# Designing a minibinder against a 5-oxoprolinase subunit B family protein

The target is a 5-oxoprolinase subunit B family protein from Micrococcales.

Target sequence: MVELEVVYDGEDLAEVAGRVGMSVDALIAWHTGTEFTGAFGGFAPGFTYCVPVDPTSALEVPRRDTPRTAVPAGSVALAGEFSAVYPRVSPGGWQLIGRTPARMWDLDREQQGESPALVRPGESCGTEPFGTPPG

Starting binder: MLTKKELKKLIVEKQEELYEYIKDIMTEAEKKWLLETIEDYKNADPEKFSEEMLLQIEDMYDFYTN

Computed backbone of the complex, before any changes:
Amino acid sequence: MVELEVVYDGEDLAEVAGRVGMSVDALIAWHTGTEFTGAFGGFAPGFTYCVPVDPTSALEVPRRDTPRTAVPAGSVALAGEFSAVYPRVSPGGWQLIGRTPARMWDLDREQQGESPALVRPGESCGTEPFGTPPG
Amino acid sequence: MLTKKELKKLIVEKQEELYEYIKDIMTEAEKKWLLETIEDYKNADPEKFSEEMLLQIEDMYDFYTN
């Protein structure tokens, strides 16, 4: 099981909380309290569509109306039933709830006989709050 | 509204198209990820696919082709 450290300071955090009927603190507690599993890999190496292991824990989060042209690497994001981390700068319309210093794709792991991807389909992951709390 | 079978077909086709477009600039590890992802999609039950997956792939397609 992979534990990801997350600073929950994403630009969309408050809006997502409002849309799902939760306080910001409750949304963070939901995300940190949920065990996820990788359902599918995405196009970007190291991007894994994660879903709650217990499907009754899932939230339904709408995409942004207008996607961002450059989502920073390490952005922790929600869309539909999925949670994912953007492994590299890329465009995207997912709601940004935080950021992680974890390297989701790291070729140095390959030198040690491991997958470059930190979280792969079929692997479990969780999140822990890290660093500066939101505002 | 797309059926789940149509959605799966589009996701697979778009993912394959993107791979062919960019494979010459990717590392061997990255190509392995993409090829494994395509295989997983082809073998998966259509009911497991969602419009969010298609939208994400389309964002990446626009990024690389523009």

Designs are judged on their predicted interfaces, so both structures and outcomes are computed rather than measured.

## Helices 2 and 3

Step 1 makes Y41I in the binder's helix 2, which is predicted to destabilize the complex. Y41 rests against target F40 and forms a hydrogen bond to the backbone of target G41. Isoleucine still reaches F40 but has no hydroxyl, so the missing bond is a likely cause. The starting design remains the current lead.

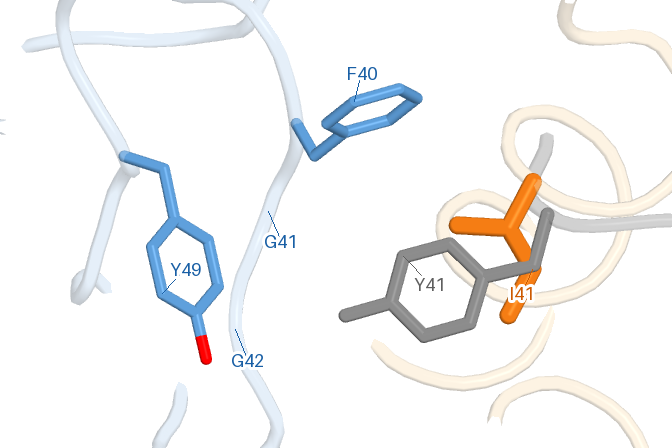
Y41I beside target F40, G41, G42 and Y49, with the old side chain gray, the new one orange and target residues blue. Dashes in these pictures mark polar contacts in a single prediction; a bond that most other predictions lack is treated as absent in the text.

Step 2 combines D40N in helix 2 with Q56I in helix 3, and scores far below the current lead. Position 40 only grazes the target with either side chain. Q56 lies against target Y49 and hydrogen-bonds to target W94, whereas I56 merely touches W94, and binder E52 and M53 lose some packing too. Removing a polar group here may be the larger problem, though the mutations are not separated. Neither is kept.

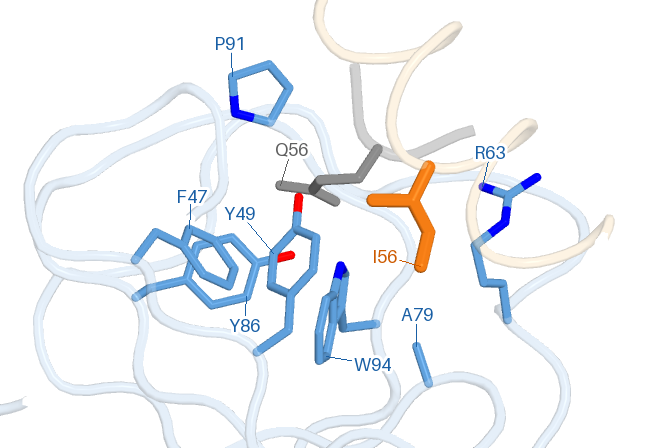
Q56I among target residues including Y49, R63 and W94.

In step 3, D59I in helix 3 is predicted to be helpful. The binder gives up a salt bridge to target R63 and gains packing against target P67 and P91. Proline rings offer a nonpolar surface, which plausibly suits a branched hydrocarbon better than a short acid. I59 joins the current lead.

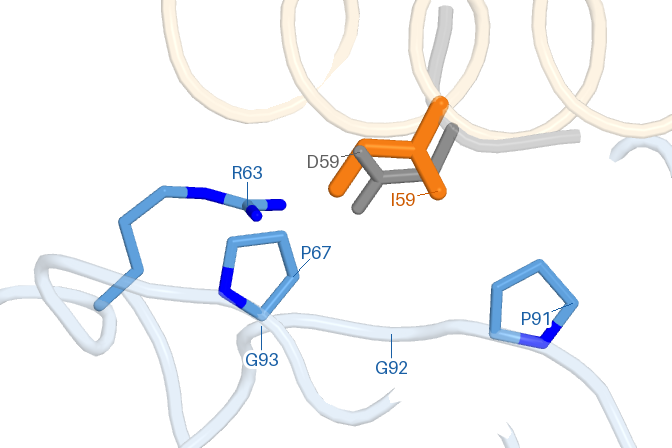
D59I near target R63, P67 and P91.

Step 4 pairs D40R with I59E, and the variant is predicted to bind more weakly. R40 settles against target F40 and P121. E59 restores the salt bridge to target R63, touches target P67 and G92, and bonds to the backbone of target G93, but leaves target P91. The result fits a nonpolar preference at position 59, although contacts also shift around binder W33 and L34. Both mutations are dropped.

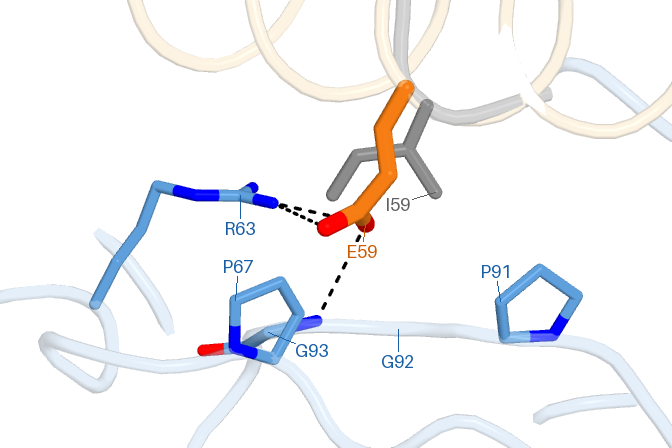
I59E with target R63, P67, P91, G92 and G93.

## Around target F43 and R63

L18M in helix 1, step 5, is predicted to be harmful and is set aside. Both side chains meet target F43, while binder Q56, on another helix, loses its contact with target Y49. The local contacts do not explain the decline.

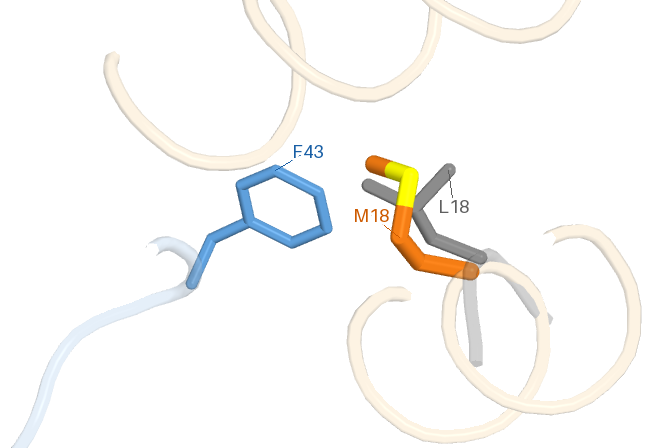
L18M next to target F43.

Step 6 introduces L34A in helix 2 and L55E in helix 3, together predicted to stabilize the complex. Alanine gives up the leucine's contact with target F43. E55 still lies along target R63 and adds a salt bridge, since glutamate offers both a short carbon chain and a negative tip. That pairing may outweigh the losses, which include binder Q56's hydrogen bond to target W94, but neither mutation is tested alone. Both are carried forward.

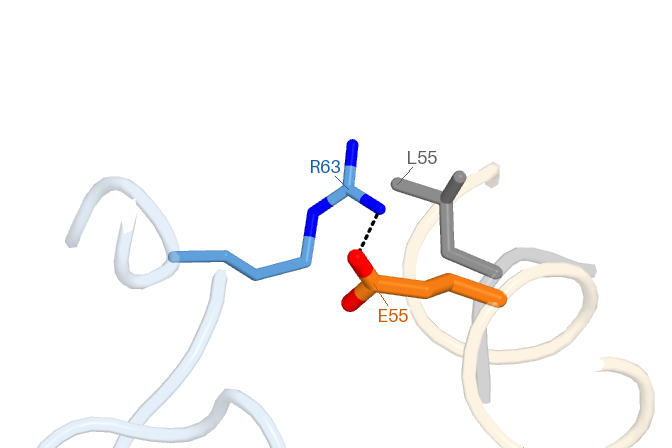
L55E alongside target R63.

## The target segment from F40 to Y49

Step 7, with K48G in the loop before helix 3 and Y64T within that helix, is predicted to be severely damaging. In the current lead, K48 touches target F40 and Y64 touches target F43. The variant cannot be placed reliably on the target, so its contacts are unknown. Glycine may loosen the loop and threonine may remove useful aromatic surface. The pair is discarded.

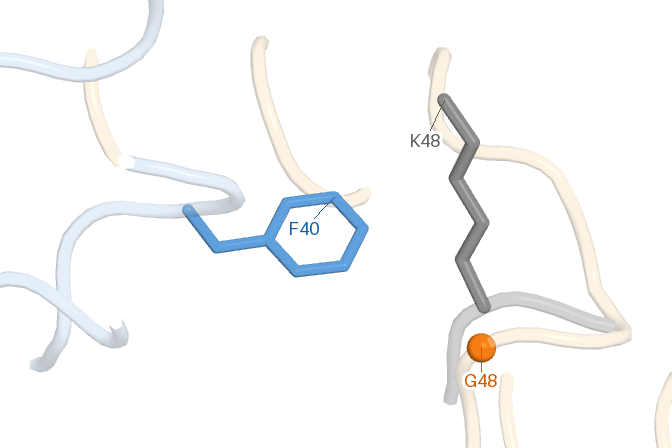
K48G near target F40, with the variant laid onto the earlier design's pose.

Step 8 makes W33Y and Y41F in helix 2, and predicted binding is much weaker. W33 nestles among target G41, A44 to F47, W105 and A117, hydrogen-bonding to the backbone of target G42 and A44. Y33 finds bonds to target G42, F47 and T48, but its packing shrinks to target P45 and W105. F41, like I41 earlier, loses the bond to target G41. Aromatic side chains appear not to be interchangeable here, though either swap could dominate. Neither is retained.

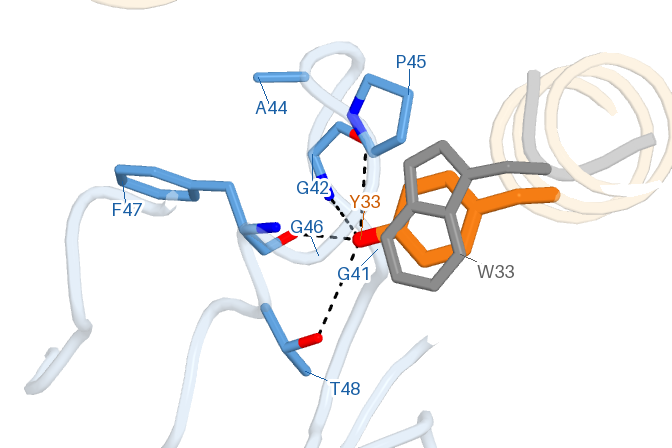
W33Y with target G41, G42 and A44 through T48.

M53L in helix 3, step 9, scores far below the current lead. M53 spans target F40, Y49 and F82, while leucine misses F82. Binder Q56 and I57 also lose touch with target F47 and F43, respectively. Methionine's longer, unbranched chain probably fits between these rings in a way that leucine cannot, despite their similar size. M53 stays.

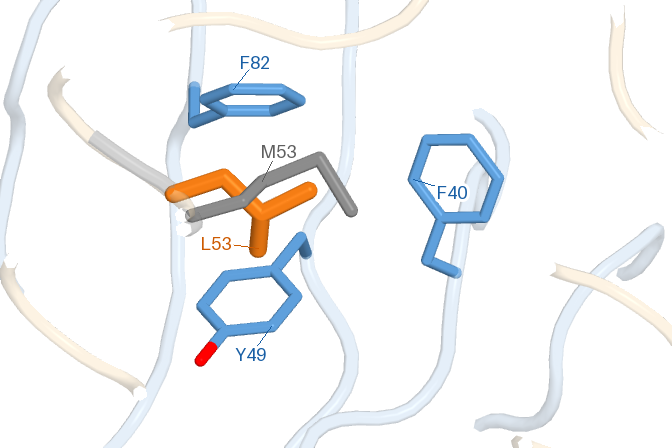
M53L among target F40, Y49 and F82.

## Target R63, W94 and the wider interface

Step 10 combines Y41V with E55Y and is predicted to destabilize the complex greatly. V41 keeps contact with target F40 but cannot bond to target G41. Y55 spreads over target R63, G93 and W94 at the expense of the salt bridge, and binder E52 stops packing against R63. Each mutation removes a polar interaction, so both may contribute, and both are dropped.

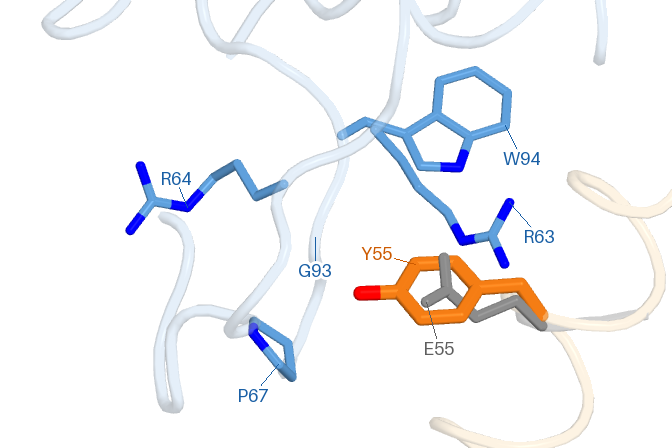
E55Y near target R63, R64, P67, G93 and W94.

With L18I in helix 1 and E52M in helix 3, step 11 is predicted to bind more weakly. I18 still meets target F43. M52 preserves packing with target R63, A79, G80 and F82 and removes a negative charge near target E60, but forfeits a salt bridge to R63. Binder Q56 and I57 lose contacts as well. The cost could come from either site, and the current lead is unchanged.

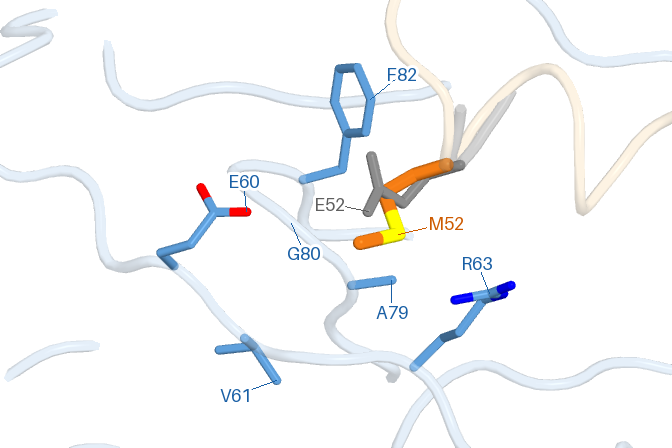
E52M with target E60, R63, A79, G80 and F82.

Step 12 makes E52I and Q56D, a helical turn apart, and the design is predicted to bind more tightly. I52 likewise sheds the nearby like charge and the salt bridge, keeping the old packing and extending it to target W94. Where Q56 only touched target F47 and Y49, D56 hydrogen-bonds to target Y49 and W94 and forms a salt bridge with target R63. In effect, the acid seems to move to a better-matched site while a hydrocarbon fills its old place. The credit belongs to the pair, and both enter the current lead.

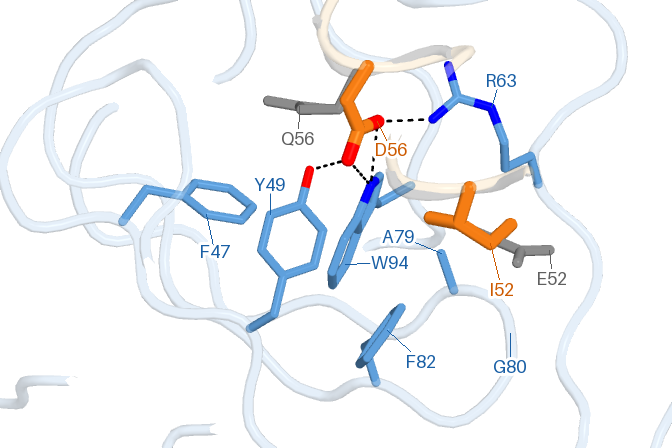
E52I and Q56D among target residues including Y49, R63, F82 and W94.

In step 13, W33Y with D56I is predicted to be very harmful. The variant has no dependable modelled position on the target. It removes both the broad tryptophan ring beside target P45 and the acid linking target Y49, R63 and W94, which plausibly weakens both anchoring regions at once. W33 and D56 remain.

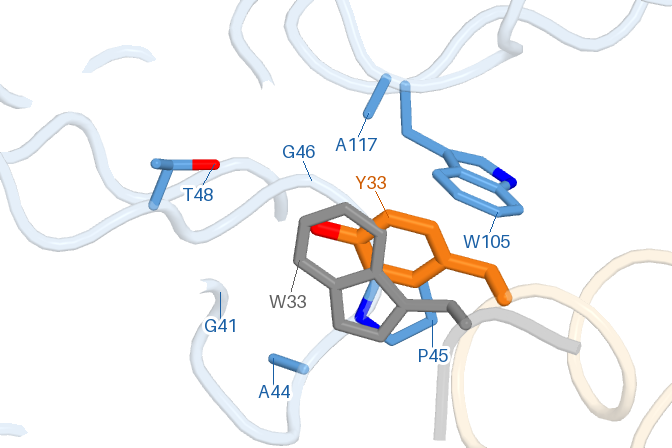
W33Y near target residues including A44, P45, W105 and A117.

## The edges of the interface

F63Y near the end of helix 3, step 14, is predicted to be harmless, scoring about level with the current lead. Either ring lies against target P91, and the added hydroxyl finds no bonding partner on the target. F63 is kept.

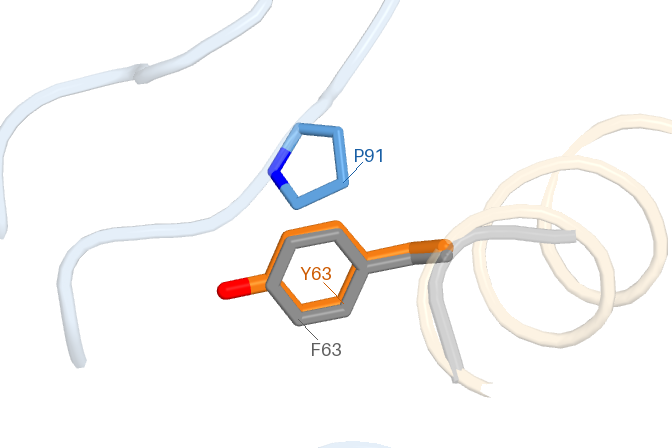
F63Y beside target P91.

Step 15 places Y19P in helix 1 and scores below the current lead. Y19 only brushes target F43, whereas P19 packs against it, as do binder M60 and Y64 in this variant. These gains do not explain the result. Proline lacks the backbone NH used in helical hydrogen bonding, so it may distort helix 1. The mutation is not adopted.

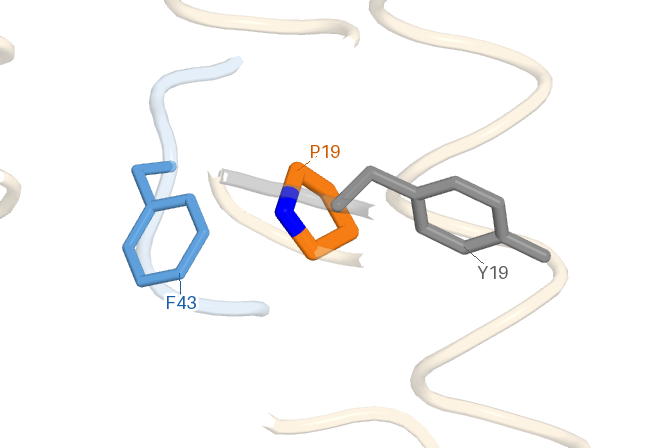
Y19P next to target F43.

Step 16 makes D40R alone in helix 2, and it is predicted to be tolerated, with no clear change. D40 scarcely reaches target P121, while R40 contacts target F40 and P121 and bonds to the backbone of target A39. Restraining a long, flexible side chain may offset those gains. The result also suggests that I59E caused the decline in step 4, although the background has since changed. D40 stays.

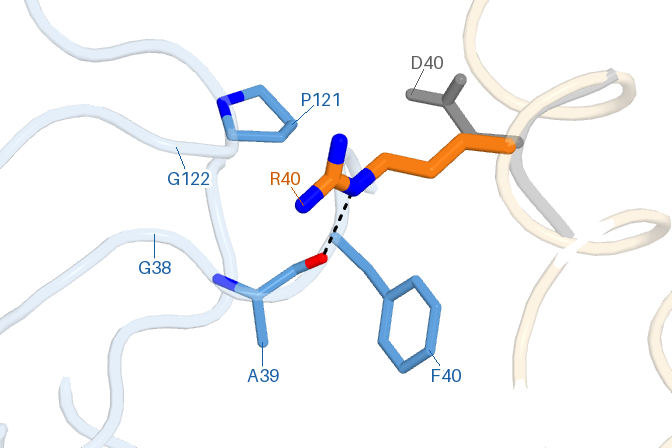
D40R with target G38, A39, F40, P121 and G122.

## The interface as a whole

The best design is the one from step 12. It carries L34A, E52I, L55E, Q56D and D59I, has a confidently modelled interface, and is predicted to bind far more tightly than the start.

Final binder: MLTKKELKKLIVEKQEELYEYIKDIMTEAEKKWALETIEDYKNADPEKFSEIMLEDIEIMYDFYTN

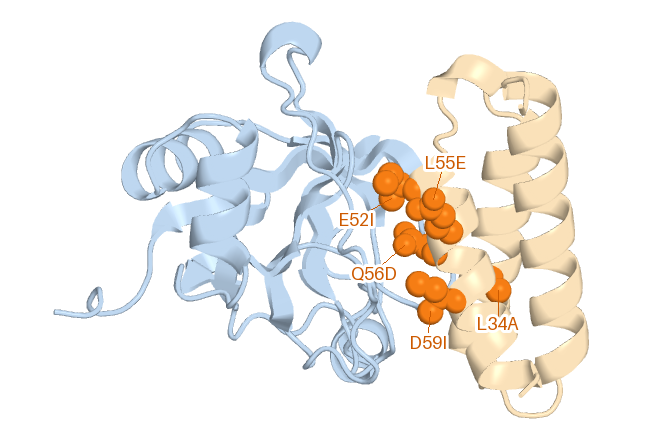
The final complex, with the target pale blue, the binder pale orange and side chains that differ from the start as orange spheres.

On helix 2, the predictions favor aromatic residues that both pack and hydrogen-bond to the target backbone: W33 in the loop around target P45, and Y41 beside target F40 and G41. On helix 3, they favor flexible M53 among target F40, Y49 and F82, and nonpolar I59 against target P67 and P91. They also favor hydrophobic I52 alongside acids at 55 and 56 that pair with target R63, with D56 reaching target Y49 and W94 too. The evidence for binder positions 33, 52, 55 and 56 comes only from paired mutations. On helix 1, L18 is preferred against target F43, while binder positions 40 and 63 allow some variation.

The predictions argue against removing the hydroxyl at 41, shrinking the ring at 33, or placing leucine at 53, isoleucine at 56, an acid at 59 or proline at 19. Trimming K48 and Y64 together is also disfavored. Extra contacts alone do not ensure tighter predicted binding, because each side chain must also suit the shape and polarity of the patch it faces.